Target, a STAS domain-containing protein from an unclassified Micromonospora: MTFTIVTSGEDPSVLLLDGELDLATLPQLNDRVDRLVEVGRTRILLDLSGLSFCDSTGLGGFVRGNNLCTDAGGWLRVVGANGGVARVLAATGLDRFLAPEPQGARPTGDRAGDDGAGGNPS

Starting design, a four-helix minibinder of 65 residues: SLEEFIEDIYRLVGPENPEEMRDHYKRTLEEVQKTPDEELKEMFGSPESAIEFFKALIEYFERQA

Computed backbone of the complex, before any changes:
Amino acid sequence: MTFTIVTSGEDPSVLLLDGELDLATLPQLNDRVDRLVEVGRTRILLDLSGLSFCDSTGLGGFVRGNNLCTDAGGWLRVVGANGGVARVLAATGLDRFLAPEPQGARPTGDRAGDDGAGGNPS
Amino acid sequence: SLEEFIEDIYRLVGPENPEEMRDHYKRTLEEVQKTPDEELKEMFGSPESAIEFFKALIEYFERQA
């Protein structure tokens, strides 16, 4: 099979996607995200650096996963896209909406209320 | 399904600024229509799928606005 997912980390859970994400392989991503959320791991980072192809069906998986995570109090973000995958994300605007927050938004327990304006990265 | 995907996008970006996102997708559709078919195939699987997708997004967001 030309699509694999390697999961690492706990908060966030980091999923390294390798290969092609399309209608045939999307169920693997959906199942993995469902499993993580089911066990309470609702903050997920998708590393797309190994992804060679992603069409609109694959993008649906990212958005679905984020909505599932958000419904459970978490989030899903994407990083590392290149080539055609990066262009597809940009065309849909998802590169902005699923981008990780600026570096300063990590561990916000002390100043959480003040970090509500995480829209302007340095 | 396409309908589920569009609803999921709306939940992600739509409630705060549906008119702004509608306008963004209108501009994106214009760019898609100027993009060579070969490039659209690489990006979206087919030119028809890309156009249908962005038209459906615009239509959905217009109904919400």
């Amino acid at each position: 099979m030309t699509f694999t997912i390697v999961t690492s980390g706990e908060d966030p859970s980091v999923l390294l996607l390798d290969g092609e994400l399309d209608l045939a392989t999307l169920p693997q991503l959906n199942d993995r995200v469902d499993r993580l959320v089911e066990v309470g791991r609702t903050r997920i980072l998708l590393d797309l650096s190994g992804l060679s192809f992603c069409d609109s069906t694959g993008l649906g998986g990212f958005v679905r996963g984020n909505n599932l995570c958000t419904d459970a109090g978490g989030w899903l973000r994407v990083v590392g896209a290149n080539g055609g995958v990066a262009r597809v994300l940009a065309a849909t605007g998802l590169d902005r909406f699923l981008a990780p927050e600026p570096q300063g938004a990590r561990p916000t327990g002390d100043r959480a209320g003040d970090d509500g304006a995480g829209g302007n990265p340095s | 399904s396409l309908e589920e995907f569009i609803e999921d996008i709306y939940r992600l970006v739509g409630p705060e600024n549906p008119e702004e996102m509608r306008d963004h997708y209108k501009r994106t559709l214009e760019e898609v229509q100027k993009t060579p078919d070969e490039e659209l195939k690489e990006m979206f699987g087919s030119p028809e799928s890309a156009i249908e997708f962005f038209k459906a997004l615009i239509e959905y967001f217009e109904r919400q606005a």

The site spans two largely helical stretches of the target, Phe53 to Asp71 and Gly83 to Leu98. It mixes nonpolar side chains such as Val63, Leu94 and Phe97 with charged ones such as Arg87 and Arg96. All structures and binding effects here are computed, and none is measured.

Each mutant is compared with the baseline, the best design so far. This is initially the starting design, which has no reliable placement on the target. Mutations are always in the binder.

## Mutant 1

With Arg11 to Gly and Phe44 to Tyr, the binder ends up binding worse in the prediction. Glycine may destabilize helix 1, but neither design docks reliably, so contacts offer no explanation.

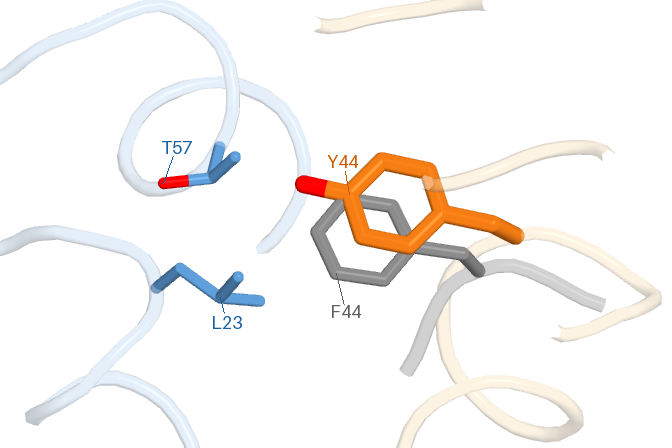
Phe44 to Tyr near target Leu23 and Thr57, with the old binder overlaid on the new pose, the old side chain gray, the new orange and target residues blue. Each close-up shows one of several predicted models, with close polar atoms joined by dashes; a bond that most other predictions lack is treated as absent in the text.

## Mutant 2

Leu12 to Val, Glu42 to His and Phe54 to Leu together appear detrimental to predicted binding. The changes fall in helices 1, 3 and 4, again without a trustworthy pose to interpret. The starting design stays.

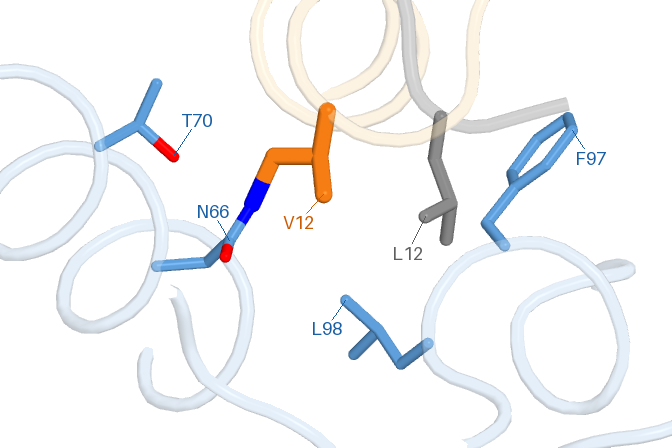
Leu12 to Val near target Asn66, Phe97 and Leu98, with the old binder overlaid on the new pose.

## Mutant 3

After Ile9 to Leu and Asn17 to Arg, predicted binding is better than the baseline's. A defined pose emerges, with Leu9 in helix 1 grazing target Val63 and Leu94, while Arg17 in helix 2 has no lasting contact. Leucine may suit the helix and this nonpolar patch better, though either mutation could be responsible. Both are carried forward.

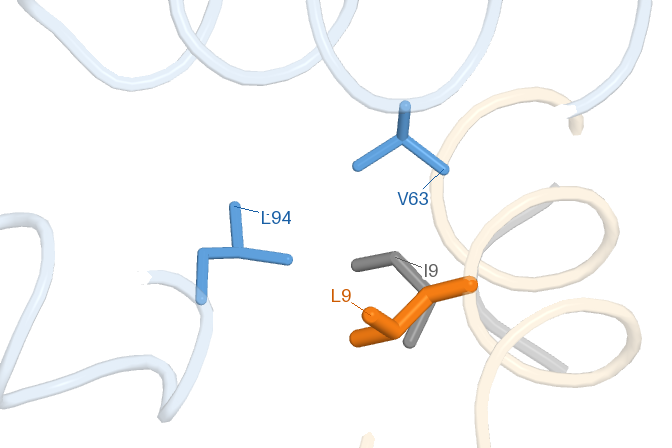
Ile9 to Leu beside target Val63 and Leu94.

## Mutant 4

The variant with Asp8 to Arg and Thr28 to Gln is, as modelled, a much weaker binder. In the baseline, Asp8 rests against target Val63 and its backbone hydrogen-bonds to Asn67, while Thr28 meets target Ala91. The longer polar replacements may fit these spots poorly, and the pose becomes uncertain.

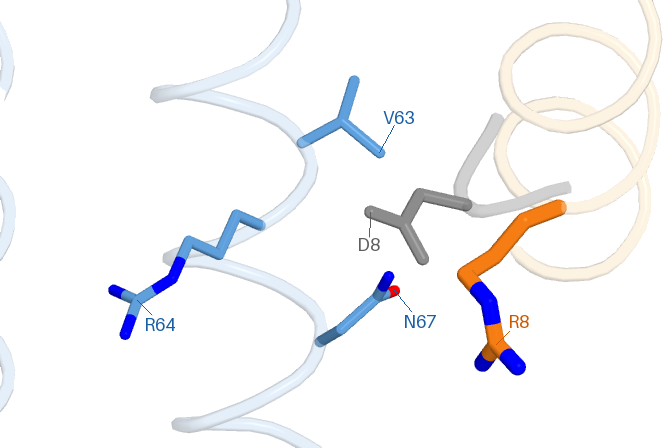
Asp8 to Arg beside target Val63, Arg64 and Asn67.

## Mutant 5

After Arg11 to Gln, Glu39 to Met and Phe53 to Val, the binder is predicted to hold on far more loosely. It has no dependable pose. Neutral replacements cannot form the salt bridges from Arg11 to target Asp71 and from Glu39 to target Arg87, and valine is smaller than the ring that lay against target Ser56 and Thr92. Any of these losses could matter.

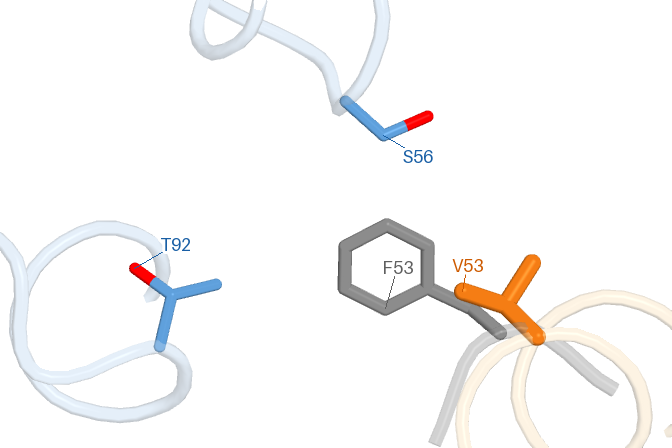
Phe53 to Val near target Ser56 and Thr92, overlaid on the earlier pose.

## Mutant 6

With Asp8 to Ile and Met43 to Tyr, the modelled grip loosens sharply and reliable docking is lost. Isoleucine branches next to the backbone and may sit awkwardly by target Val63. Tyrosine may be too rigid where flexible Met43, in helix 3, lay against target Arg87 and Val88.

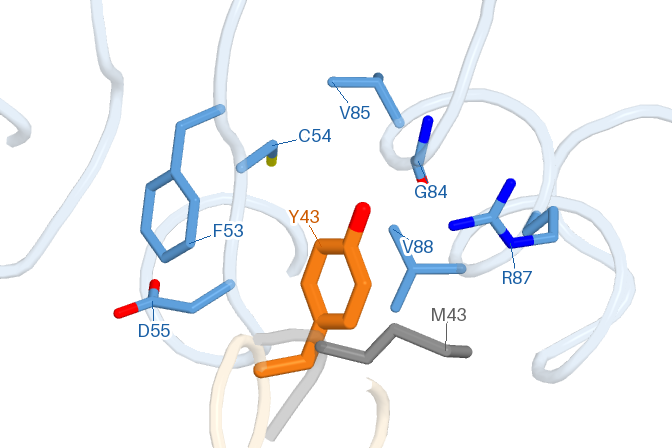
Met43 to Tyr near target Gly84, Arg87 and Val88, overlaid on the earlier pose.

## Mutant 7

As for Leu2 to Met and Phe53 to Leu, the binder ends up with better predicted binding, and both are kept. Neither new residue touches the target consistently, so position 53 gives up target Ser56 and Thr92. Binder Phe5 now reaches Thr92 and His24 hydrogen-bonds to the backbone of target Ala90, suggesting a helpful resettling. This comes despite losing the Arg11 salt bridge and Leu12's contact with target Phe97.

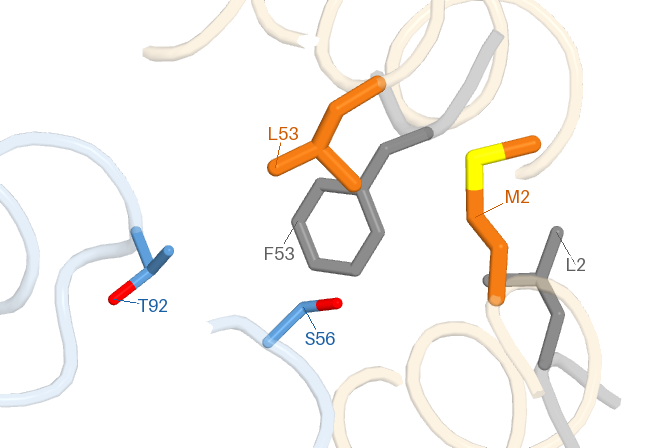
Phe53 to Leu and Leu2 to Met, with target Ser56 and Thr92.

## Mutant 8

Phe5 to Arg, Val13 to Ala and Phe54 to Tyr appear highly detrimental to computed binding, leaving no clear pose. Phe5 covered target Ser56, Leu59, Gly60 and Thr92, a patch probably ill-suited to a charge. Alanine also shortens the side chain facing target Phe97, and tyrosine adds a hydroxyl to the ring beside target Ala91.

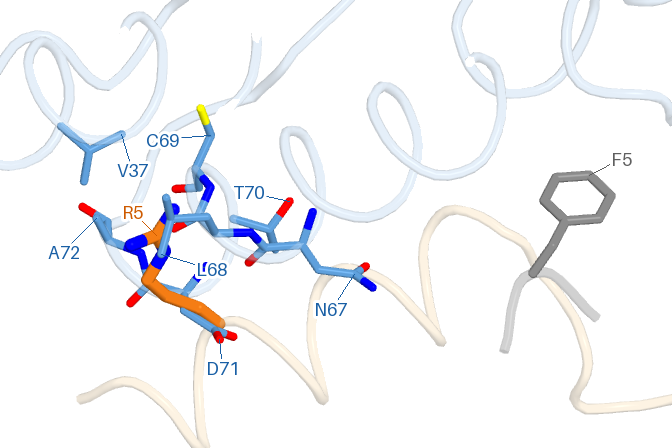
Phe5 to Arg, overlaid on the earlier pose, with target Asn67, Thr70 and Asp71.

## Mutant 9

Following Thr28 to Val and Gln33 to Leu, both in helix 2, predicted binding surpasses the baseline's. Valine keeps the contact with target Ala91 but swaps a hydroxyl for a methyl, plausibly a better match for alanine. Position 33 stays off the interface. Arg11 regains target Asn67 and Asp71, and Leu12 regains Phe97, while Phe5 leaves Thr92. The pair is carried forward.

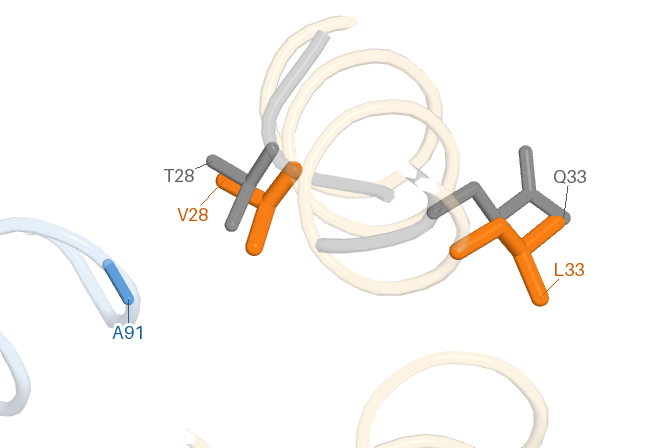
Thr28 to Val and Gln33 to Leu, with target Ala91.

## Mutant 10

Modelled with the target, the variant with Glu3 to Met, Asp8 to Leu and Ala50 to Gly is seemingly a stronger binder, and becomes the baseline. Only position 8 of the three meets the target, where leucine covers Gly60 as well as Val63. It replaces a charge with nonpolar packing and, unlike isoleucine, branches away from the backbone, which may explain the gain. Phe5 returns to target Thr92, while Arg11 loses Asn67 and Asp71.

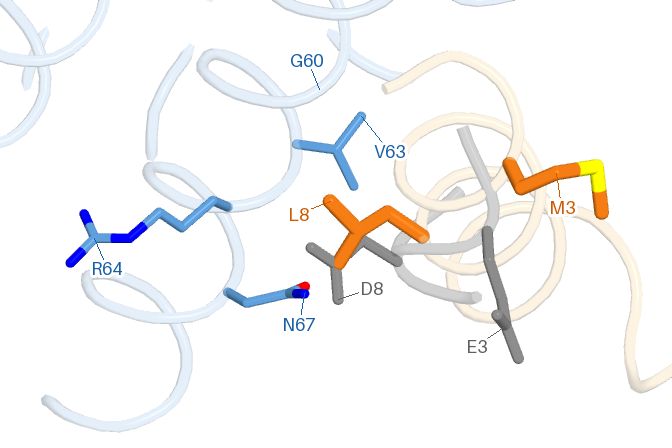
Asp8 to Leu and Glu3 to Met, with target Gly60, Val63 and Asn67.

## Mutant 11

After Tyr25 to Phe and Glu62 to Ser, the binder is expected to hold on about as tightly as the baseline, which stays. The ring still lies against target Thr92, so its lost hydrogen bond to that residue's backbone seems dispensable. Position 62 has no regular contact in either form.

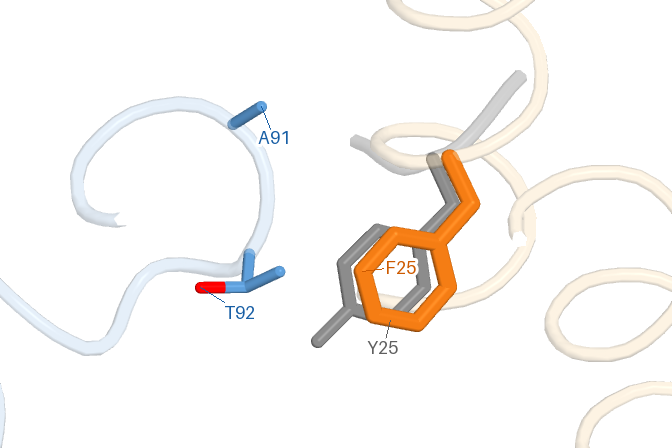
Tyr25 to Phe beside target Ala91 and Thr92.

## Mutant 12

With Glu42 to Val and Met43 to Leu, the predicted grip loosens. Glu42 touched target Gly84 and formed a salt bridge with Arg87, whereas valine only brushes target Phe53. Leu43 extends its packing from Arg87 to Gly84 and Val88, but this apparently fails to make up for the lost charge pair.

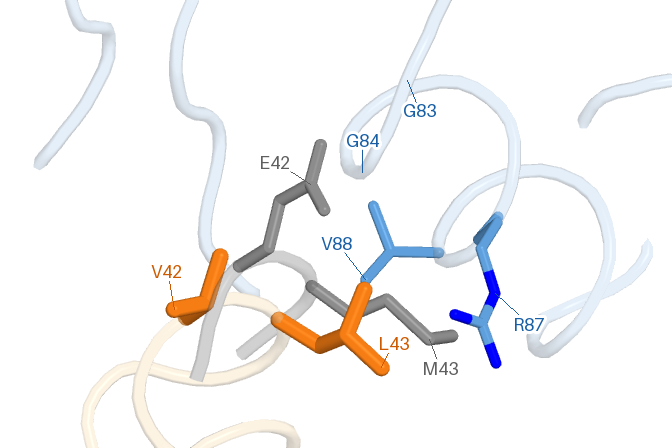
Met43 to Leu and Glu42 to Val, with target Gly84, Arg87 and Val88.

## Mutant 13

With Glu7 to Lys, Pro18 to Ala and Tyr25 to Phe, the binder ends up binding far better in the model, and all three are kept. Phe25 stays against target Thr92, while positions 7 and 18 remain off the interface. Binder Glu20 gains a salt bridge with target Arg96, and Arg17 settles against Phe97, though close to Arg96's like charge.

Since Tyr25 to Phe came with no gain in mutant 11, the other mutations are likelier contributors. Removing the proline may reshape the start of helix 2, but no mutant tests this alone.

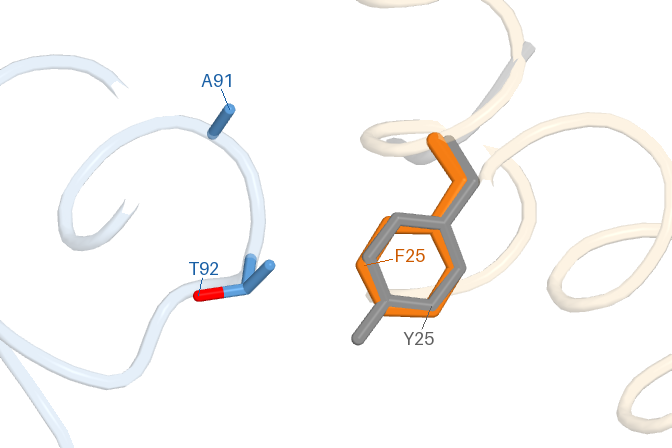
Tyr25 to Phe with target Ala91 and Thr92.

## Mutant 14

Leu8 to Ile, Leu9 to Lys and Phe25 to Tyr appear strongly detrimental to predicted binding, and the pose is no longer secure. Lysine puts a charge where Leu9 met target Leu94, a likely penalty. Isoleucine may also pack less well on target Gly60 and Val63. Tyr25, tolerated earlier by Thr92, is less suspect.

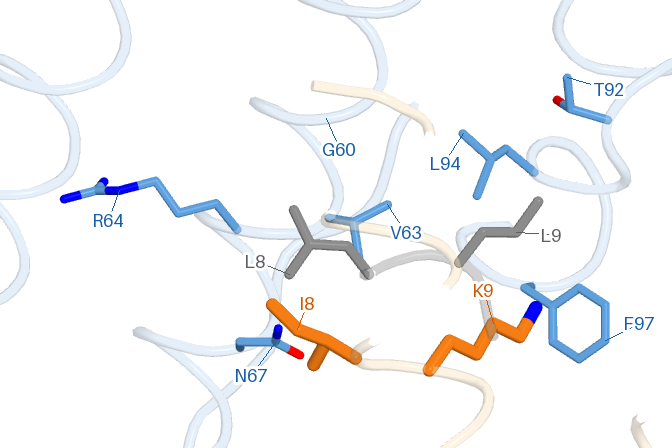
Leu9 to Lys and Leu8 to Ile near target Val63 and Leu94, overlaid on the earlier pose.

## Mutant 15

After Met2 to Glu, Leu9 to Glu and Met43 to Leu, computed binding falls far below the baseline's, without reliable docking. Met2 only skimmed target Ser56, and Leu43 still allowed packing on target Arg87 in mutant 12. Suspicion again falls on position 9, where either charge may be unwelcome beside target Leu94.

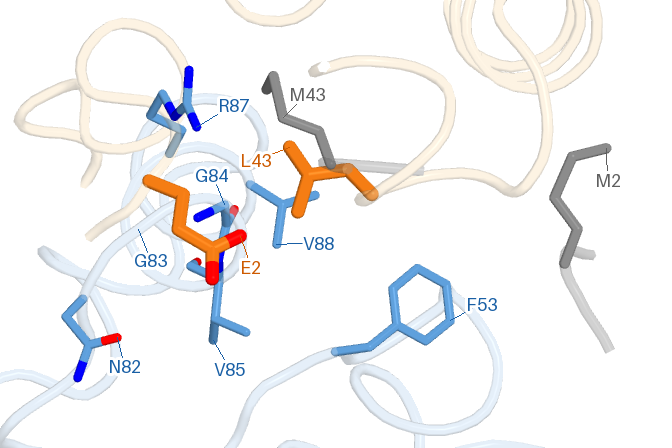
Met43 to Leu and Met2 to Glu, overlaid on the earlier pose, with target Gly84, Arg87 and Val88.

## Mutant 16

The variant with Arg17 to Gln, Glu20 to Asp and Lys41 to Phe is, as modelled, much the same as the baseline, which stays. Glutamine keeps the contact with target Phe97 and removes the like charge near Arg96, but the shorter aspartate loses the salt bridge to Arg96. These effects may cancel. Either residue at position 41 only grazes target Phe53.

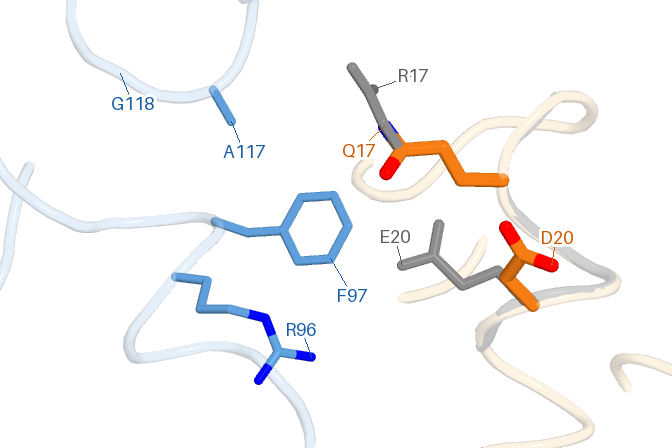
Arg17 to Gln and Glu20 to Asp beside target Arg96 and Phe97.

## Mutant 17

After Arg11 to Tyr and Leu12 to Thr, the binder is predicted to hold on more loosely. Tyrosine, like arginine, rests on target Asn67. Threonine hydrogen-bonds to Asn67 but gives up Leu12's packing on Val63, Phe97 and Leu98, probably the main cost. Arg17 and Glu20 also lose their interactions with target Arg96, and small packing gains at Ser56 and Val63 do not compensate.

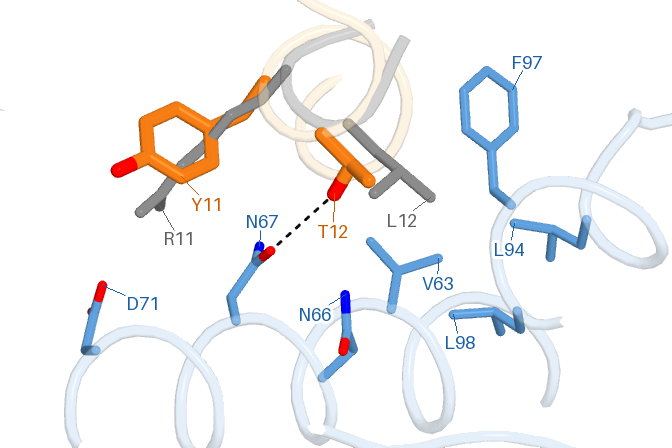
Leu12 to Thr and Arg11 to Tyr, with target Val63, Asn67, Phe97 and Leu98.

## What the target favors

The best design is mutant 13, which accumulates the mutations of mutants 3, 7, 9, 10 and 13. It has a well-defined modelled interface and is predicted to bind far better than the start.

Final design: SMMEFIKLLYRLVGPERAEEMRDHFKRVLEEVLKTPDEELKEMFGSPESGIELFKALIEYFERQA

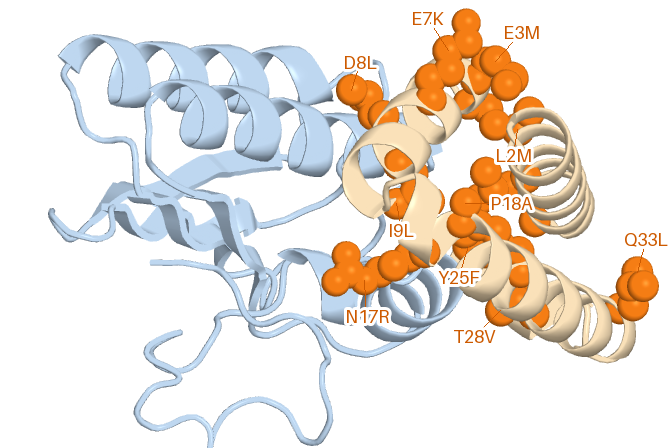
The final complex, with the target pale blue, the binder pale orange and side chains that differ from the start as orange spheres.

Mutations came in groups, so individual preferences are inferred. The predictions favor a nonpolar face on helix 1: Phe5 over target Leu59, Gly60 and Thr92, leucines at 8, 9 and 12 against Val63, Leu94, Phe97 and Leu98, and Val13 on Phe97.

In helix 2 they favor Met21 on target Phe97, an aromatic ring at 25 on Thr92, and valine at 28 on Ala91, which binder Phe54 also touches. His24 adds hydrogen bonds to the backbone of target Ala90 and Ala91.

Glutamates at 39 and 42 suit target Arg87, with binder Met43 and Phe44 packing on Arg87 and Val88. Glu20 pairs with target Arg96, though that bridge seems less essential.

The predictions argue against charges at 5, 8 and 9, isoleucine at 8, a small polar residue at 12, and removing the acidic partners of target Arg87.